# Fitting a minibinder to a DUF3990 domain-containing protein

Let's begin with the surface our binder covered. It ran from an acidic loop, across a patch of hydrophobic and aromatic side chains, to a strand with an exposed phenylalanine. That surface belonged to our target, a DUF3990 domain-containing protein from the Patescibacteria group.

Here was the target: MKLYHGSPNGNLLSLKRMQAEASESVEVPEDELKYGIYLTPHYEYALAMAIRTHGLTFINDDKTIEFENPELFNPNEDVYVYEVEVSEEFAQQIDKDQFVVESLEEITPTCKYTHKAGEIEQYYELKT

And here was the starting minibinder, 93 residues long: MKAILTLTQLAPNAYKAVLIVDDLIVRAYLKLYPDGFLQAYFRVSRPSNPKAYVEDAPELRDRLNKAVGIEVAERVRNGEYSEDGDQEIEIEV

Backbone model:
Amino acid sequence: MKLYHGSPNGNLLSLKRMQAEASESVEVPEDELKYGIYLTPHYEYALAMAIRTHGLTFINDDKTIEFENPELFNPNEDVYVYEVEVSEEFAQQIDKDQFVVESLEEITPTCKYTHKAGEIEQYYELKT
Amino acid sequence: MKAILTLTQLAPNAYKAVLIVDDLIVRAYLKLYPDGFLQAYFRVSRPSNPKAYVEDAPELRDRLNKAVGIEVAERVRNGEYSEDGDQEIEIEV
């Protein structure tokens, strides 16, 4: 299946598992904080996640996008979407927009697409 | 509507938030990046099936995710969290 990963970094050679460090005194449910590679089947969601404004980004079901720091949104900034091909047996859907791959240490992208951050307005209405 | 938010620091750069409102459980796992980006993974579920995400209430889900995200981001940036257990915080949703 084709999945996507958005990043402000155009030089990713591979997508690697990520894990939050957990304190020894805290038990995290297995299905809630997964050590894995996080991907999306929705290209526009990956593009939104590639945009960094040094704060929260809210991507809503009504096709609006809102940045906590809208003054830091630069529509001319280059952002990147990486495409991967992964077998369905390795990818677990954890919500509407997200899959996690736990069984692979890394995935090599099959394609990289370059965008201007302003292209996000083709998919979402910018909410102020 | 008022609800109780529980906020726990899991690691220096990772946080867990749980909000219980009506028959919904909002779980968020958040990672803080060095550039100030806060990445959140949200799941809204019902107690009858806590592993399944809710698909039939998208506007409520988005509103709850936003409320949790804003409150958690503010507290994380201010160092207002606990390693030892759940801090109950009353919030408006």

Every structure was computed, and every outcome came from comparing predicted interfaces, not from measurement.

## Ala14 to Ile

We started on the binder's second strand, where Ala14, which rested against target Ala20, became Ile. Taken on its own, the replacement appeared neutral for predicted binding. Isoleucine found only the same partner, so its extra bulk seemed to buy nothing, and alanine stayed.

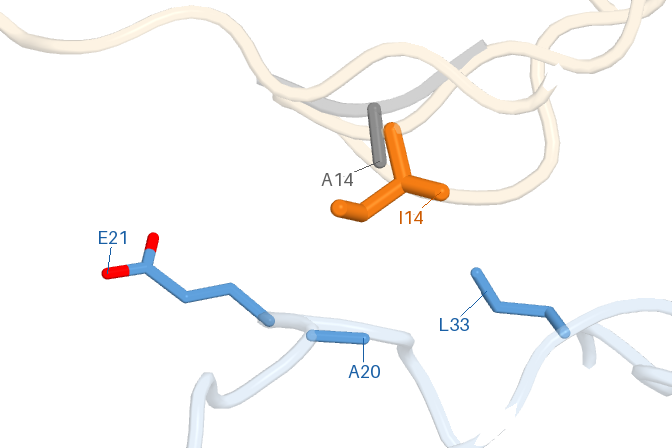
Binder Ala14 to Ile near target Ala20, Glu21 and Leu33, with the old side chain gray, the new one orange and target residues blue. Only one of the repeated predictions is pictured each time, with dashes for its possible hydrogen bonds; the discussion ignores those that don't recur across predictions.

## Tyr41 to Phe and Ile70 to Met

Tyr41, on the fourth strand against target Met18, Tyr38 and Gln98, became Phe. Ile70, on the helix against target Phe58, became Met. Versus the starting design, this variant was predicted to be the stronger binder, and both replacements were kept.

Phe41 met target Leu33, Ile94 and Gln98, while Met70 kept Phe58 and added Glu68. Shedding a hydroxyl may have suited those greasy neighbors, or methionine's reach may have helped.

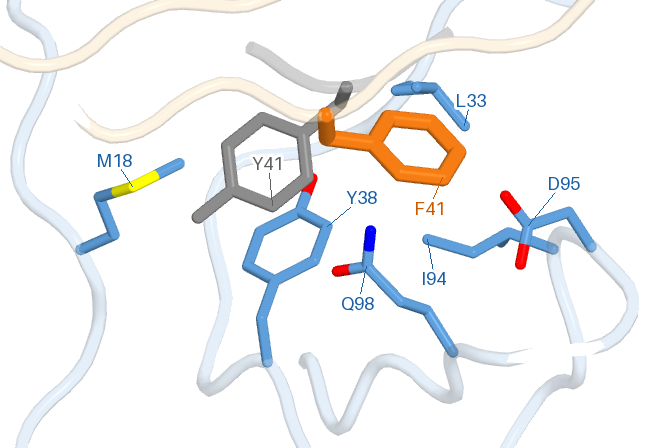
Binder Tyr41 to Phe among target Met18, Leu33, Tyr38, Ile94 and Gln98.

## Tyr29 to Arg, Gly36 to Ser and Pro50 to His

Tyr29, on the third strand against target Leu33, became Arg. Gly36, grazing target His54 and Gly55 from the fourth strand, became Ser, and Pro50, a loop residue without a regular partner, became His. Following these replacements, the modelled complex was less stable, so they were dropped.

Arg29 traded Leu33 for target Glu32, hydrogen-bonding to its backbone. Ser36 leaned on target His54, and His50 stayed unengaged. The lost hydrophobic contact was one possible cost.

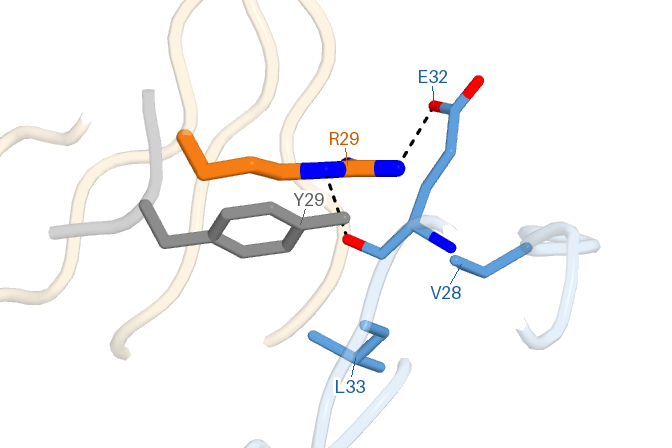
Binder Tyr29 to Arg near target Val28, Glu32 and Leu33.

## Phe41 to Tyr, Asn65 to Val and Met70 to Glu

Phe41, against target Leu33, Ile94 and Gln98, returned to Tyr. On the helix, Asn65, brushing target Phe58, became Val, and Met70, against target Phe58 and Glu68, became Glu. The predicted interaction lost much of its strength against the best design so far.

The discarded variant could not be placed reliably. Since the starting design had accommodated Tyr41, suspicion fell on the helix, perhaps on putting an acid beside target Glu68.

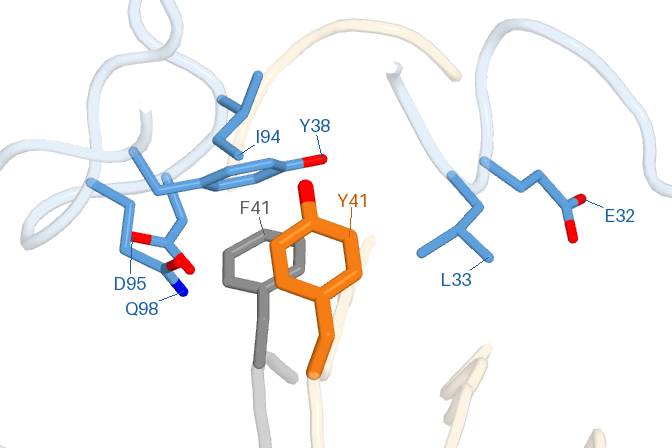
Binder Phe41 to Tyr near target Leu33, Tyr38, Ile94 and Gln98.

## Leu10 to Ile and Arg27 to Lys

Leu10, on the first strand and by now without a lasting contact, became Ile. Arg27, salt-bridged from the third strand to target Glu32, became Lys. The binder bearing both was predicted to perform like the best design so far, and neither was kept.

Ile10 skimmed target Glu21 and Ala22, while Lys27 paired with target Asp31 and Glu32. Either positive side chain seemed to suit that acidic loop.

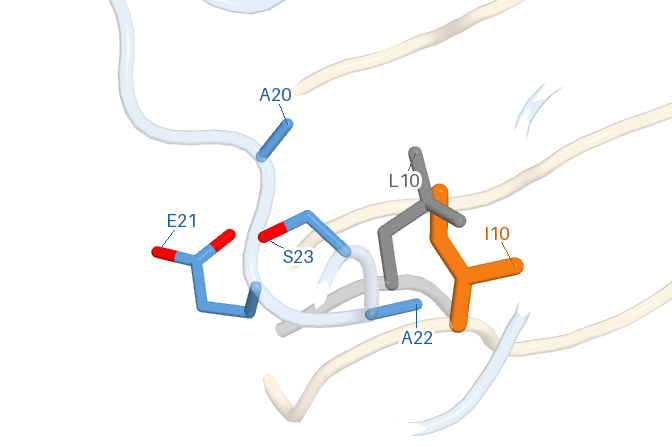
Binder Leu10 to Ile beside target Ala20, Glu21, Ala22 and Ser23.

## Asp35 to Glu and Phe41 to Trp

Loop residue Asp35, whose backbone hydrogen-bonded to target His54, became Glu. Phe41, against target Leu33, Ile94 and Gln98, became Trp. Taken together, they appeared neutral for computed binding and were left behind.

Glu35 let go of His54, while Trp41 settled against target Met18 and Leu33. There seemed to be room for a larger ring, though a gain and a loss could have cancelled.

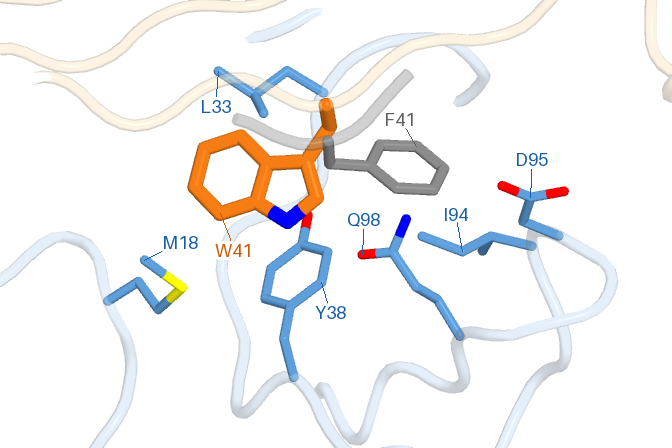
Binder Phe41 to Trp among target Met18, Leu33, Tyr38 and Ile94.

## Phe41 to Arg and Lys66 to Glu

That same Phe41, beside target Leu33 and Ile94, now became Arg. Helix residue Lys66, which lay on target Phe58 and salt-bridged to target Glu66, became Glu. Versus the best design so far, this variant was predicted to be a far weaker binder.

It had no dependable placement and was set aside. Burying a charge among hydrophobic residues, or turning a salt bridge into repulsion, could each have been responsible.

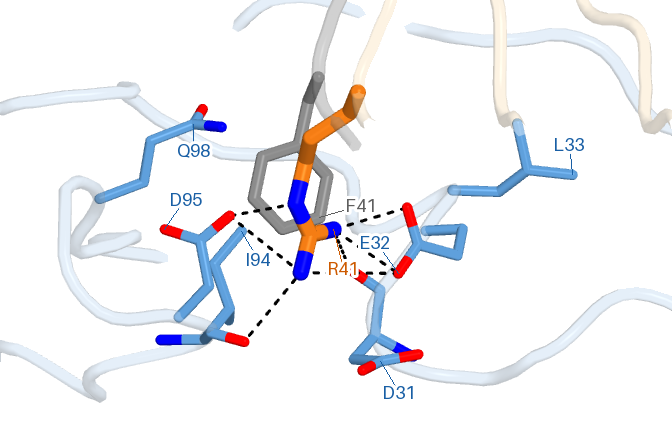
Binder Phe41 to Arg near target Leu33, Ile94, Asp95 and Gln98.

## Phe37 to His

Phe37, on the fourth strand against target Arg52, became His. Following this single replacement, the modelled complex was more stable, and His37 was carried forward.

Histidine kept Arg52, added target His54 and hydrogen-bonded to the backbone of target Gly55. The likely advantage was a ring that could both pack and satisfy a polar partner.

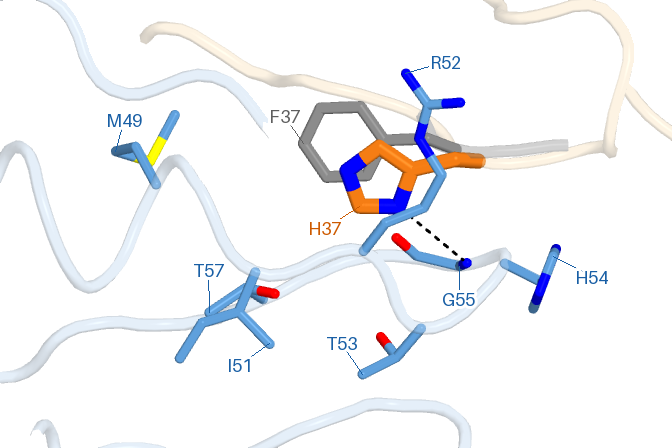
Binder Phe37 to His beside target Arg52, His54 and Gly55.

## Tyr53 to Arg

Loop residue Tyr53, which lay along target Gln93, Ile94, Asp95 and Lys96 and hydrogen-bonded to Gln93, became Arg. The predicted interaction lost strength against the best design so far, so tyrosine stayed.

Arginine only brushed Asp95 and Lys96. This stretch apparently preferred a broad ring to a flexible, charged chain.

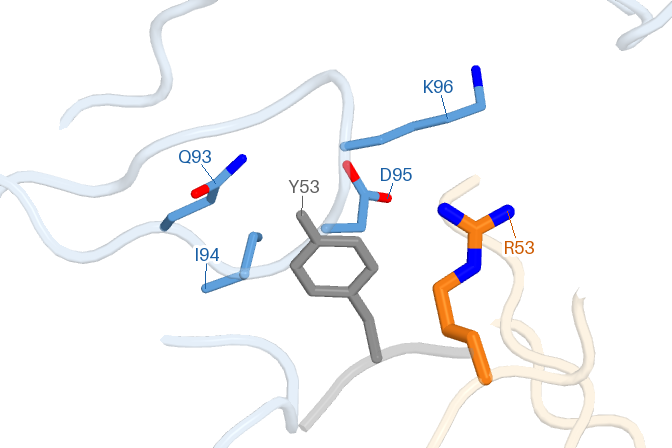
Binder Tyr53 to Arg along target Gln93 through Lys96.

## Asp62 to Tyr

Helix residue Asp62, which touched target Asn60 and hydrogen-bonded to the backbone of target Asp61, became Tyr. In the prediction, this binder greatly underperformed the best design so far, and it was dropped.

Tyr62 met target Phe58 and Asn60 and hydrogen-bonded to target Glu66 and Lys127. That sounded attractive, but the backbone bond was gone and distant contacts shifted, suggesting that the ring had nudged the whole binder.

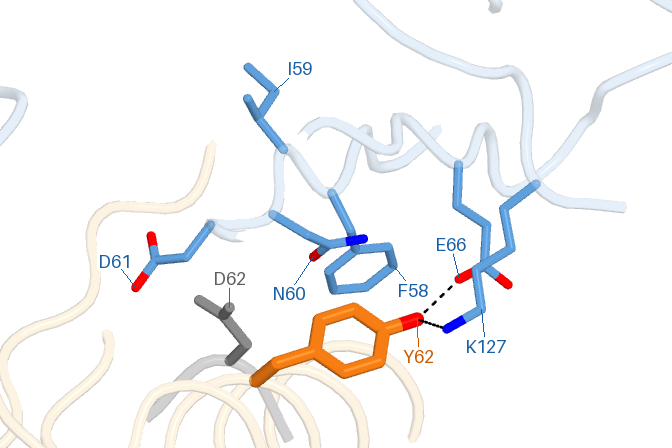
Binder Asp62 to Tyr near target Phe58, Asn60, Asp61, Glu66 and Lys127.

## Ala11 to Glu, Gln39 to Glu and Tyr53 to Trp

Ala11, grazing target Ala20 and Glu21 from the first strand, became Glu. So did Gln39, on the fourth strand against target Met49. Tyr53, along target Gln93 through Lys96, became Trp. As a group, these appeared to favor predicted binding, and all were kept.

Glu11 hydrogen-bonded to target Tyr35, Glu39 made only glancing contacts, and Trp53 covered the same stretch as tyrosine. Binder Arg27 also gained a salt bridge to target Asp31. The new polar contacts or the broader ring might have helped.

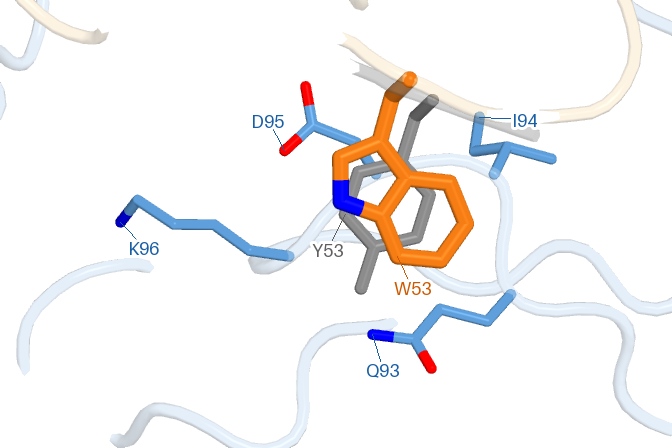
Binder Tyr53 to Trp along target Gln93 through Lys96.

## Tyr33 to Arg, His37 to Arg and Trp53 to Tyr

Tyr33, just reaching target Arg52 from the third strand, became Arg, as did His37, which engaged target Arg52, His54 and Gly55. Trp53, along target Gln93 through Lys96, reverted to Tyr. Versus the best design so far, this variant was expected to bind far more weakly, and it was discarded.

No trustworthy arrangement emerged. Tyr53 had served before, so repulsion between two new arginines and target Arg52 was the likelier cause.

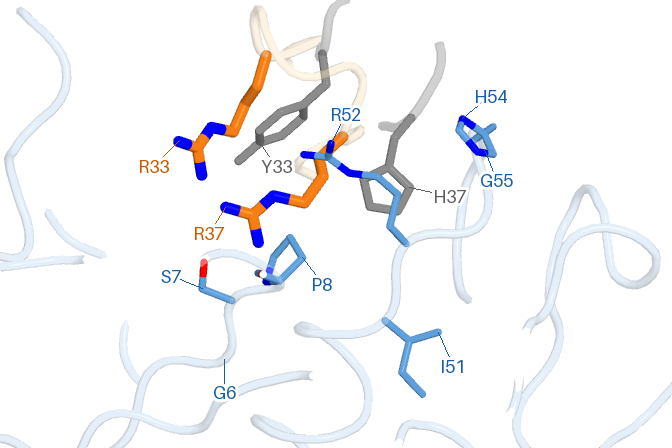
Binder His37 to Arg and Tyr33 to Arg, overlaid on the earlier design's pose near target Arg52, His54 and Gly55.

## Gly36 to Asn and Trp53 to Val

Gly36, lightly touching target His54 and Gly55, became Asn, and Trp53, spanning target Gln93 through Lys96, became Val. Afterward, the computed complex was far less stable, and neither was kept.

Asn36 gained no partners, and Val53 merely grazed target Ile94. Valine was probably too small to cover what a ring had, though losing glycine may also have mattered.

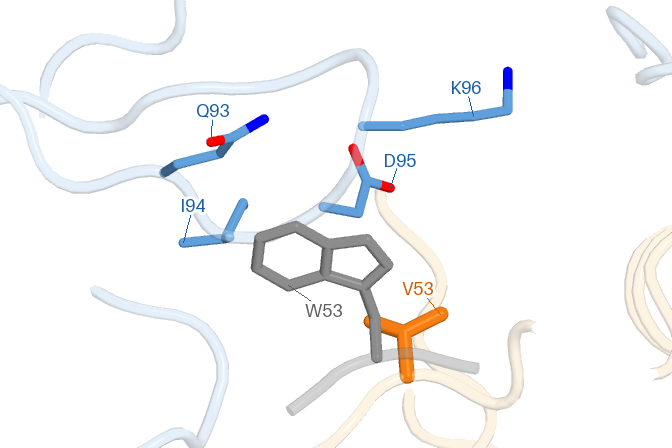
Binder Trp53 to Val beside target Gln93 through Lys96.

## Tyr29 to Trp, Gly36 to Gln and Phe42 to Asp

Tyr29, now against target Met18, Tyr35 and Tyr38, became Trp. Gly36, skimming target His54 and Gly55, became Gln, and Phe42, on the fourth strand against target Phe58, became Asp. The modelled interaction lost a great deal of strength, so the best design so far stood.

The binder's position was too uncertain to read contacts from. Swapping an aromatic contact for a charge was a plausible cause, as was crowding at the other two positions.

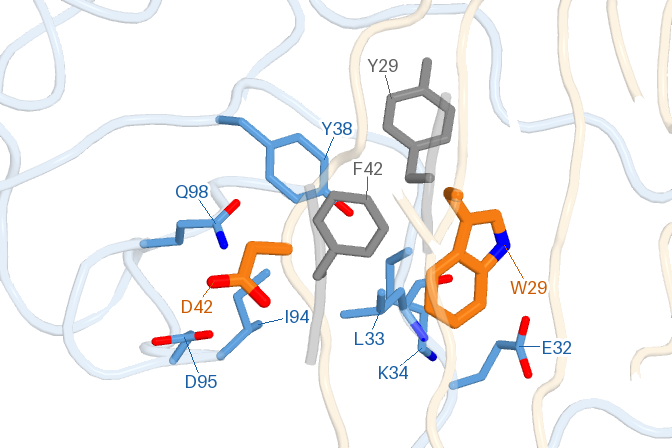
Binder Tyr29 to Trp and Phe42 to Asp, overlaid on the earlier design's pose with target Leu33, Tyr38 and Ile94.

## Ala14 to Val, Tyr29 to Leu and Trp53 to Phe

Ala14, now touching target Tyr35, became Val. Tyr29, against target Met18, Tyr35 and Tyr38, became Leu, and Trp53, along target Gln93 through Lys96, became Phe. The binder bearing these was predicted to outperform the best design so far, and took its place.

Val14 added target Met18, Leu29 nestled among target Met18, Leu33 and Tyr38, and Phe53 kept tryptophan's partners. A closer hydrophobic fit around Met18 was a reasonable reading.

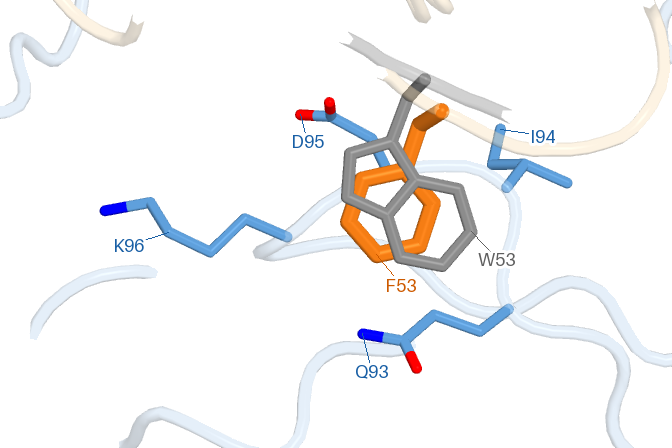
Binder Trp53 to Phe along target Gln93 through Lys96.

## Phe53 to Trp

Phe53, lying on target Gln93 through Lys96, went back to Trp. Taken alone, this appeared neutral for predicted binding, so phenylalanine stayed.

Both rings covered the same residues. That suggested the preceding gain had come from Val14, Leu29 or both.

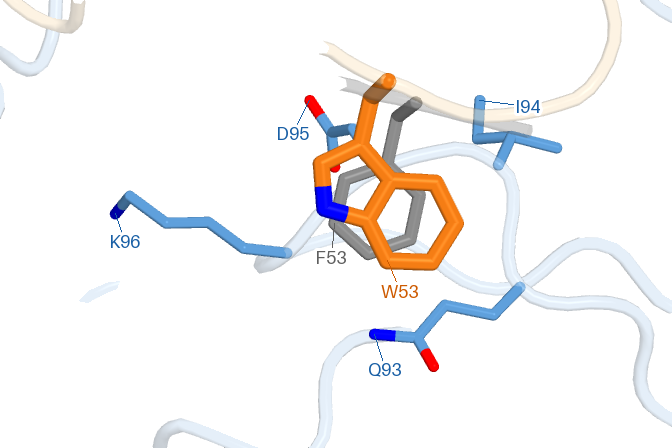
Binder Phe53 to Trp along target Gln93 through Lys96.

## Asp62 to Tyr in a new background

Asp62, still touching target Asn60 and bonded to the backbone of target Asp61, again became Tyr. Versus the best design so far, the variant was predicted to be the weaker binder, and aspartate stayed.

Tyr62 lay against target Phe58, Ile59 and Asn60 and hydrogen-bonded to target Glu66. Once more, new contacts apparently failed to repay the lost backbone bond.

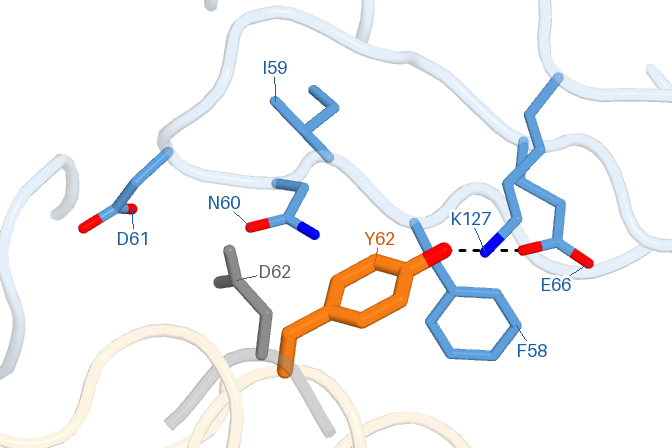
Binder Asp62 to Tyr near target Phe58, Ile59, Asn60, Asp61 and Glu66.

## What this target wanted

The best design overall carried Ala11 to Glu, Ala14 to Val, Tyr29 to Leu, Phe37 to His, Gln39 to Glu, Tyr41 to Phe, Tyr53 to Phe and Ile70 to Met. It was predicted to bind far better than the start, through a confidently modelled interface.

Its sequence was: MKAILTLTQLEPNVYKAVLIVDDLIVRALLKLYPDGHLEAFFRVSRPSNPKAFVEDAPELRDRLNKAVGMEVAERVRNGEYSEDGDQEIEIEV

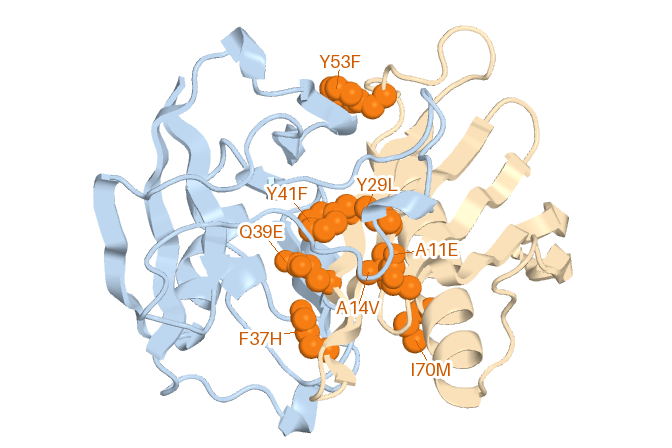
The whole final complex, with the target pale blue, the binder pale orange and side chains differing from the start as orange spheres.

So what did the predictions favor? Single replacements gave the clearest lessons: histidine at binder position 37 to reach the backbone of target Gly55, an aromatic ring at 53 to cover target Gln93 through Lys96, and compact aspartate at 62 to bond with the backbone of target Asp61.

Grouped replacements pointed, less surely, to hydrophobic side chains at binder positions 14, 29 and 41 around target Met18, Leu33 and Tyr38, and at 42 and 70 near target Phe58. They were also consistent with positive charges at binder positions 27 and 66, facing the target's acids.

The predictions disfavored arginine at binder position 53 and tyrosine at 62. With the blame shared, they also warned against valine at 53, replacing Gly36, putting charges into hydrophobic contacts, and setting like charges beside target Arg52, Glu66 or Glu68.